Designing a nanobody against a bacterial DUF4440 domain-containing protein

Target sequence: MEAIRAAMDHLIDRATNYDIDALQSIYHDDFHTTLVAPDSTVTTFNKQEFIEHFRKQADAGKHQLNTWAEWHDFHILGDTGVSVLTRKHSGMNNQEMKLLCNIEWRFEDGRWQVLREAIFMQPLDS

Starting nanobody sequence: ELQLVESGGGLVQAGGSLTVSCAASGRTFSVLALGWSRQAPGKERELVAGIFPTGTTYYADTVKGRFTISRDNAKNTLYLQMNSLKPEDTAMYYCAALLIVSSTGAVLYWGQGTQVTVSG

Predicted complex (target, then binder):
């Protein structure tokens, strides 16, 4: 659905411009992310932890964040949406990491908010 | 909060060897690219070595064959073994970590640095 695509585009735009207030609004208060490394190590962050890490990075100097995304799929079921996309992060010395992202959205308070992310890091390549 | 503390720097003669260490503490693993950067007086910070969760490594051309990066996940410690040291390797060496925090968020952390001085 175009609404979820537009919400994701907005999220990428606001995050890569270090707009903390926007991120507070886009991410649901119950937000959790689950990150899976190539070695299958699993880590979780909640909204407060994510925002605090992001704020500290902005305060220490805003490193350029990658805006690249490749959408694979999206679906809406009632007040829940799912988007599947691949993102990149520009890593150290032009090496890039691809992230396969499954993002769960919730429509609440008149807007789509990110409720959960499952993120699978891909092995490094060029 | 992820914290990185370097140690092991010091004065060494040209041709010698030195190992620097980086202890990571606090909120740990999310998936990190870990690395070592250095900054010599009057120069910009340069990434010299990196290591990824898969074990894949990166080395700057200026240190290939002389430096070896490794990690001990049990101790949350990153190492840089430096051999055949040259005066141009003199720099403050910083541990670096790239932390993925969401589909849109990546945070780069630095340690305080440890000085390596190569004389001769």
């Amino acid at each position: 659905m175009e609404a979820i695509r537009a919400a994701m585009d907005h999220l990428i735009d606001r995050a890569t411009n270090y707009d903390i207030d926007a991120l507070q609004s886009i991410y649901h208060d119950d937000f959790h992310t689950t990150l899976v490394a190539p070695d299958s190590t699993v880590t979780t962050f909640n909204k407060q932890e994510f925002i605090e890490h992001f704020r500290k990075q902005a305060d220490a100097g805003k490193h350029q964040l990658n805006t690249w995304a490749e959408w694979h799929d999206f679906h809406i079921l009632g007040d829940t949406g799912v988007s599947v996309l691949t993102r990149k992060h520009s890593g150290m010395n032009n090496q890039e990491m691809k992230l396969l992202c499954n993002i769960e959205w919730r429509f609440e308070d008149g807007r789509w908010q990110v409720l959960r992310e499952a993120i699978f890091m891909q092995p490094l390549d060029s | 909060e992820l914290q990185l503390v370097e140690s092991g720097g010091g004065l060494v003669q040209a041709g010698g060897s030195l190992t620097v260490s980086c202890a990571a503490s606090g909120r740990t693993f999310s998936v990190l690219a870990l690395g070592w950067s250095r900054q010599a007086p009057g120069k910009e910070r340069e990434l010299v070595a990196g290591i990824f969760p898969t074990g894949t490594t990166y080395y700057a051309d200026t240190v290939k064959g002389r430096f070896t990066i490794s990690r001990d996940n049990a101790k949350n410690t990153l190492y840089l073994q430096m051999n055949s040291l040259k005066p141009e390797d003199t720099a403050m060496y910083y541990c670096a970590a790239l932390l993925i925090v969401s589909s849109t968020g990546a945070v780069l952390y630095w340690g305080q640095g440890t000085q390596v001085t190569v004389s001769g």

All structures and outcomes here are computed predictions, plausible but not confirmed by measurement.

1. The V101→Q variant is set against the starting design, and its predicted binding is weaker. In the binder's CDR3 loop, V101 rests against the rings of F50 and H53 on a target helix. With glutamine, the nanobody cannot be placed reliably on the target, which suggests that a polar amide suits this aromatic patch poorly. Valine stays.

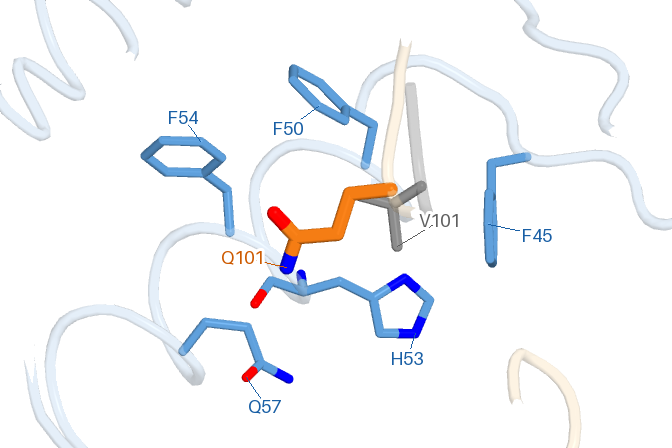
V101→Q near target F50, H53 and F54, with the old side chain in gray, the new one in orange and target residues in blue. Each close-up shows one of several predicted models, with close polar atoms joined by dashes; the text goes by what most predictions agree on, which may be fewer bonds.

2. Once V107→A is in the sequence, affinity is expected to rise. This CDR3 valine touches target H53 and Q57, while alanine reaches only Q57. Elsewhere, binder S102 gains a backbone hydrogen bond to target H89, and a few other contacts come and go. Removing a branch next to the backbone may let the loop settle differently. The edit is carried forward.

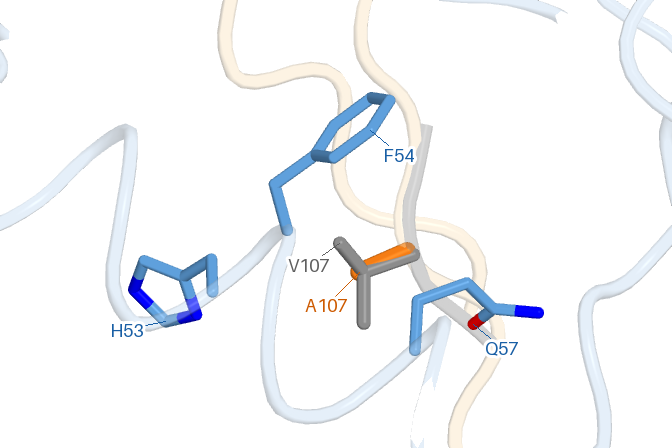
V107→A beside target H53, F54 and Q57.

3. After F52→Y, the modelled interface is plausibly more stable. In CDR2, phenylalanine lies against target M97 and L124. Tyrosine keeps M97, trades L124 for Q95 and hydrogen-bonds to the Q95 backbone. The hydroxyl probably helps by adding a polar anchor to a ring that already fits, and this becomes the best design so far.

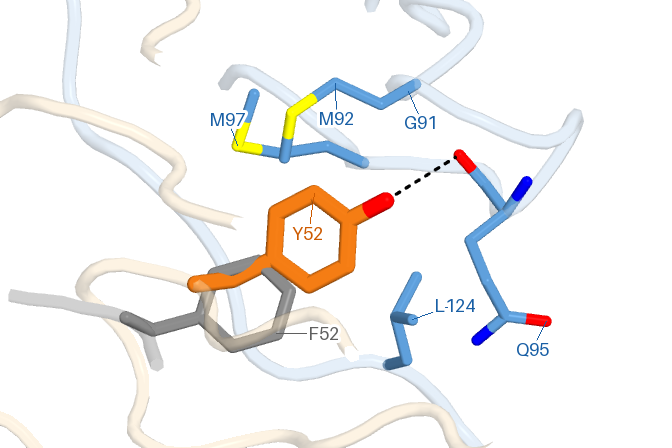
F52→Y among target Q95, M97 and L124.

4. The Y109→H variant is predicted to perform worse than the best design so far. Y109, in the binder's CDR3, hydrogen-bonds to target H53, whereas histidine finds no lasting partner. Histidine can form hydrogen bonds too, but it is probably too short to bridge this gap. Tyrosine is kept.

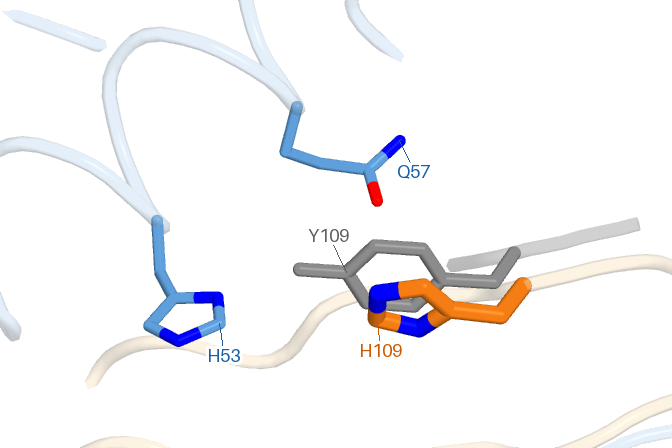
Y109→H with target H53 and Q57.

5. Compared with the best design so far, L99→Y has weaker computed binding. The binder's CDR3 leucine touches both F45 and H53 of the target, and tyrosine retains only H53. A larger, flatter side chain may be unable to fit against both, so leucine remains.

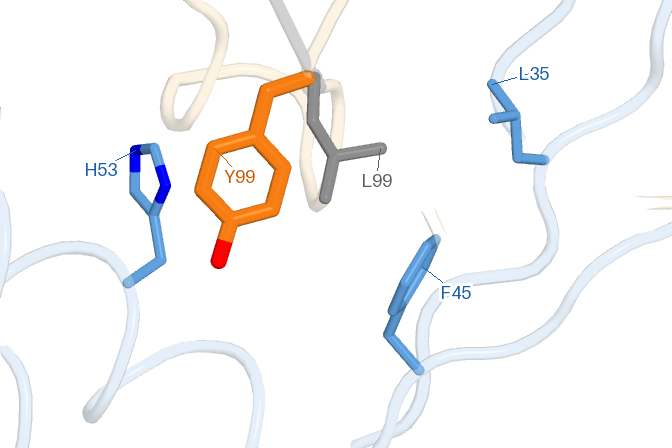
Binder L99→Y near target L35, F45 and H53.

6. With Y52→S in place, predicted affinity falls. Serine holds no consistent contact with the target, giving up tyrosine's packing against Q95 and M97 and its bond to the Q95 backbone. A hydroxyl here seems useful when a ring carries it out to the target surface. Y52 stays.

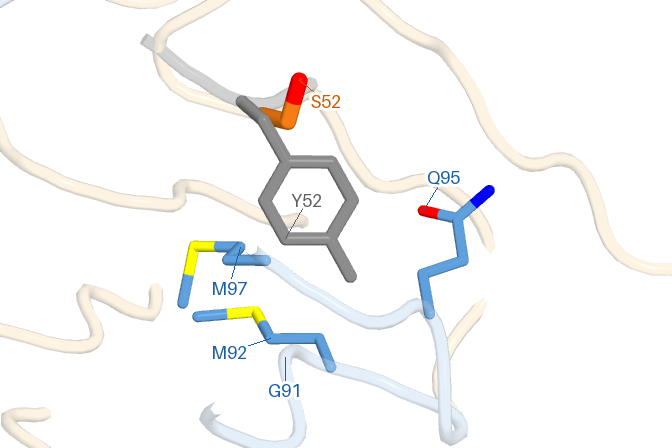
Y52→S with target G91, M92, Q95 and M97.

7. A107→N leaves a modelled interface that is plausibly less stable. Alanine touches only target Q57, while asparagine also reaches H53 and hydrogen-bonds to its backbone. Next door, however, binder L108 loses contact with target M92. The new bond may not repay the cost of stripping water from the amide, though the contacts do not settle the question. Alanine is retained.

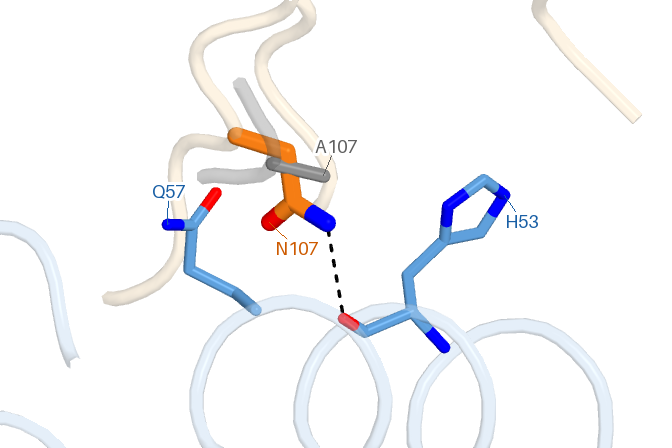
A107→N beside target H53 and Q57.

8. The Y52→F + I100→T variant performs far worse in the prediction than the best design so far. It has no dependable bound arrangement. Before the edits, binder Y52 bonds to the target's Q95 backbone, and I100 in CDR3 nestles among target H89, M97, L99 and M121. Phenylalanine at 52 still allowed a defined complex in variant 2, so suspicion falls on putting a small, polar threonine into a largely hydrophobic site, although that edit is not tested alone. Neither edit is kept.

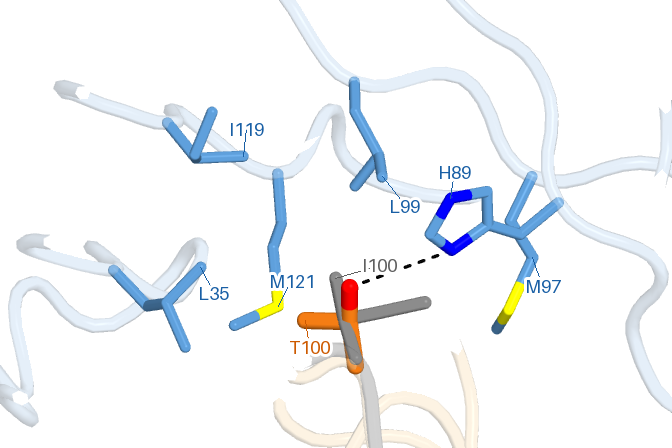
I100→T surrounded by target H89, M97, L99 and M121.

9. Set against the best design so far, V101→M shows about the same predicted binding. Like valine, methionine lies against target F50, H53 and F54, and its backbone adds a hydrogen bond to target T33. Other hydrogen bonds appear, but binder I100 and L108 lose some packing. Taken with the glutamine result, this suggests that hydrophobic character matters more here than exact shape. Valine stays.

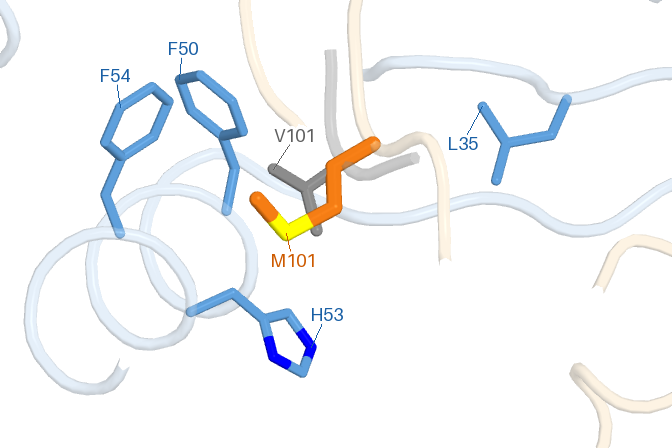
V101→M near target F50, H53 and F54.

10. Once L98→Y is introduced, affinity is expected to be essentially unchanged. This CDR3 leucine meets target H63, H89 and G91. Tyrosine keeps those, extends to M92 and M97, and bonds to the G91 backbone, while binder L108 lets go of target M92. The broader footprint brings no clear benefit, perhaps because it partly replaces a neighbor's contact. Leucine is kept.

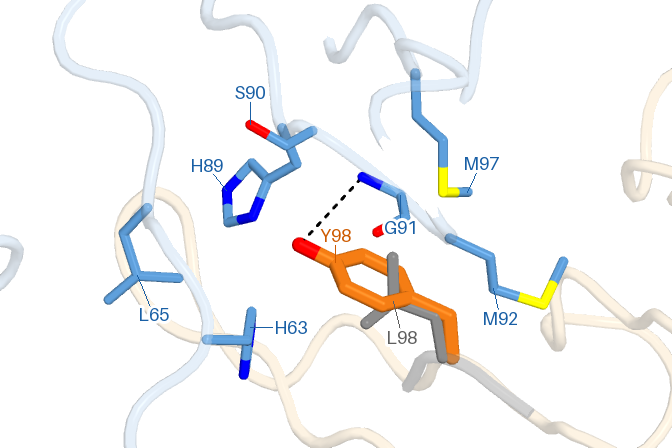
L98→Y among target H63, H89, G91, M92 and M97.

11. After S102→G + A107→R, the computed interface is plausibly more stable. Serine at 102 leans on target F50, whereas glycine only grazes target T33, F50, L99, E117 and I119. Where alanine touched just Q57, arginine stretches along target H53, K56 and Q57 and hydrogen-bonds to H53. Glycine may ease CDR3 into a tight space, and arginine may cover the helix better, but their contributions cannot be separated. Both are carried forward.

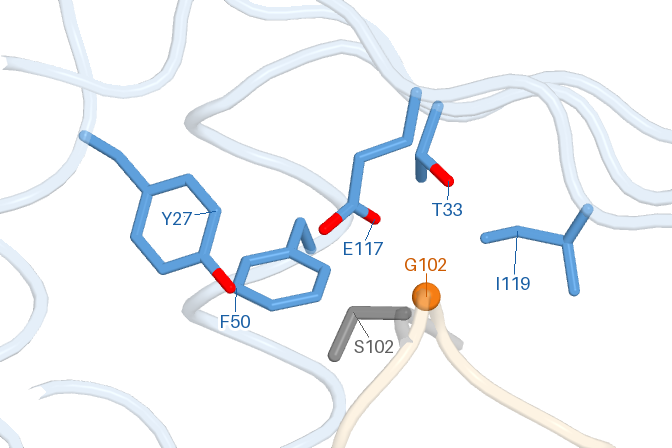
S102→G with target T33, F50, E117 and I119.

12. The S103→Y variant is predicted to do worse than the best design so far. S103 in CDR3 touches target C101, bonds through its backbone to R87 and E117 on the target's strands, and adds a side-chain hydrogen bond to E117. Tyrosine keeps the backbone bonds and reaches hydrophobic target residues including M8, L11 and I12. Yet the side-chain bond disappears, and binder Y52, Y58 and I100 each lose packing, as though the ring unsettles the wider fit. Serine remains.

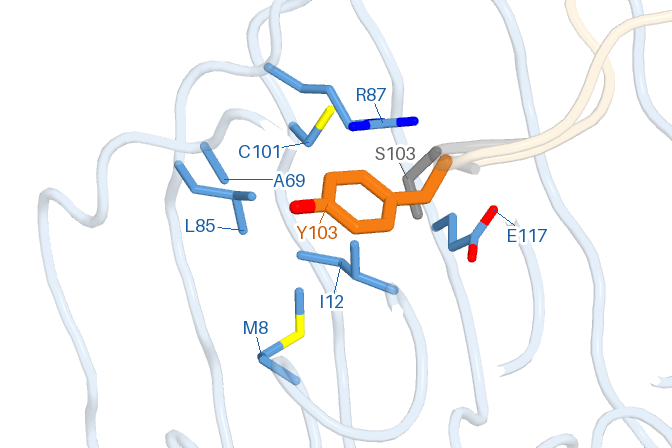
Binder S103→Y near target M8, I12, R87, C101 and E117.

13. When T56→V is compared with the best design so far, modelled binding is hard to tell apart. The CDR2 threonine touches target L124, while the similarly sized valine makes no persistent contact, and binder Y58 parts from target N93. These contacts apparently contribute little. Threonine is retained.

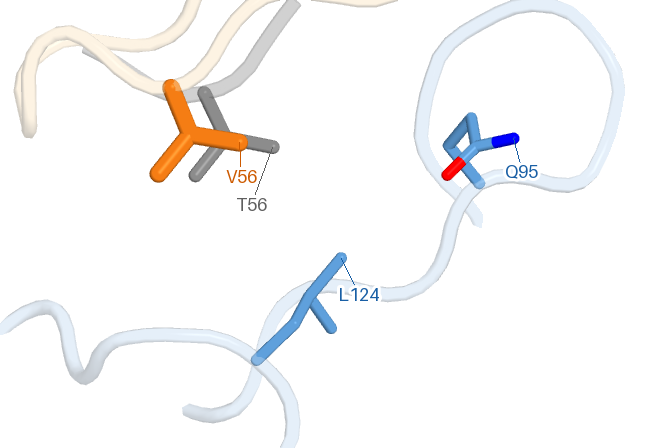
T56→V with target Q95 and L124.

14. With T54→D in the sequence, predicted affinity is higher. Threonine at this CDR2 position touches only target P38. Aspartate keeps that contact, adds P123 and hydrogen-bonds to the L124 backbone. A carboxylate is a good acceptor for a backbone NH, so it plausibly secures this loop near the end of the target chain. The edit is carried forward.

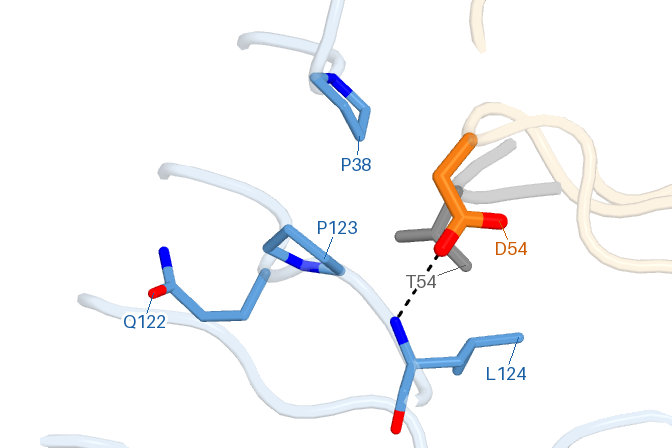
T54→D beside target P38, P123 and L124.

15. The modelled interface after L34→R is plausibly less stable. In CDR1, leucine and arginine alike merely brush target M92, so direct contacts do not explain the result. The effect may be indirect: binder Y52 and D54 gain contacts, but A106 loses its backbone hydrogen bond to target H63. Leucine stays.

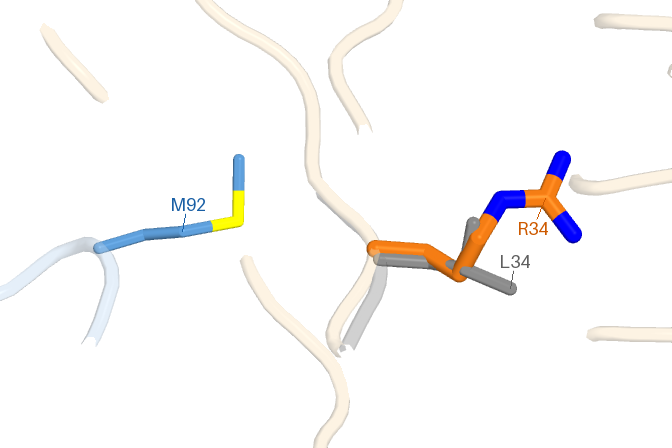
L34→R near target M92.

16. Against the target, S103→R is predicted to perform far worse than the best design so far. No trustworthy placement of the nanobody emerges. Serine fits beside target C101 while bonding to R87 and E117, and although arginine could in principle pair with E117, it would also bring a positive charge near R87. Together with the tyrosine result, this points to a site that favors a small side chain. Serine is kept.

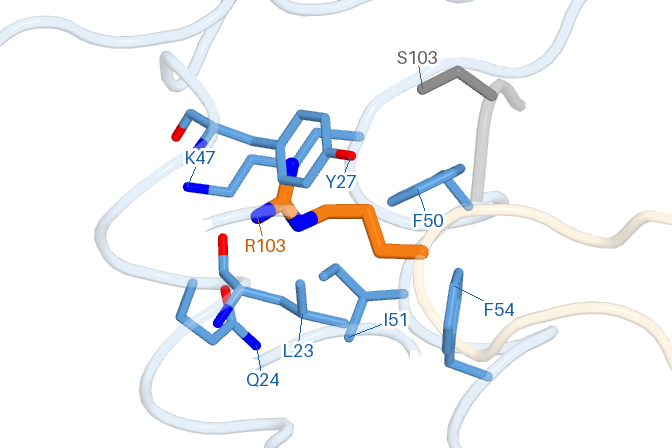
S103→R laid onto the earlier design's pose, with target Y27, K47, F50 and F54.

17. The G102→Y variant is set against the best design so far, and its computed binding is much weaker. Glycine sits lightly among target T33, F50, L99, E117 and I119, while tyrosine presses on F50. Some contacts form elsewhere, but binder S103 loses its backbone bond to target E117, and binder L99 and I100 separate from target F45 and L35, respectively. The ring probably pushes CDR3 out of position, so glycine remains.

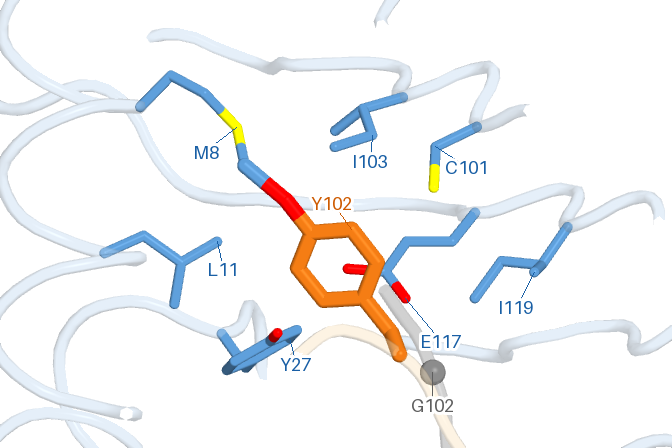
G102→Y among target Y27, C101, E117 and I119.

The best design overall is variant 14, which carries F52→Y + T54→D + S102→G + V107→R relative to the start. Its predicted binding is far better than the starting design's, and its interface is modelled with confidence.

Final nanobody sequence: ELQLVESGGGLVQAGGSLTVSCAASGRTFSVLALGWSRQAPGKERELVAGIYPDGTTYYADTVKGRFTISRDNAKNTLYLQMNSLKPEDTAMYYCAALLIVGSTGARLYWGQGTQVTVSG

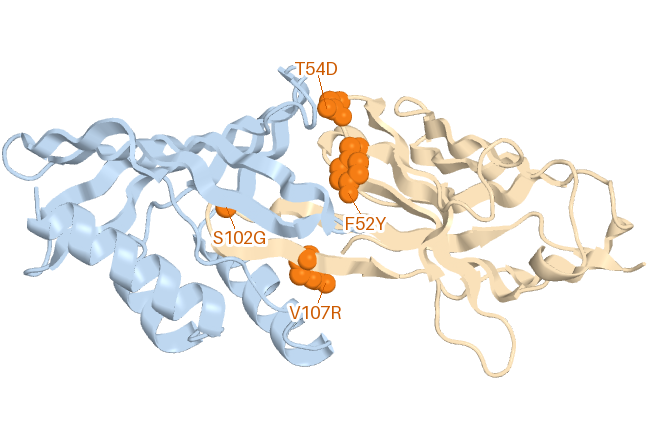
The whole final complex, with the target in pale blue, the binder in pale orange and the side chains that differ from the start as orange spheres.

For this target, the predictions favor a binder whose CDR3 carries the interface with a hydrophobic stretch followed by small residues. Binder L99 meets target F45, I100 sits among target L35, H89, M97 and L99, and valine or methionine at 101 covers target F50 and H53. Binder position 102 does best small, and 103 as a serine that bonds to target R87 and E117. Along the target helix bearing H53 and Q57, the favored residues are tyrosine at 109 and arginine at 107, the latter assessed only together with G102.

In CDR2, the predictions favor side chains that reach the backbone of the target's loops. Binder Y52 lies against target M97 and, in the final complex, bonds to the M92 backbone and to N93, while binder D54 bonds to the backbone of target L124. The choices to avoid in the binder are bulky residues at 102 and 103, polar replacements at 101 and probably 100, shorter side chains at 52 and 109, tyrosine at 99, asparagine at 107 and arginine at 34. Extra contacts alone are a poor guide, since several edits add them locally, lose others elsewhere and bring no predicted gain.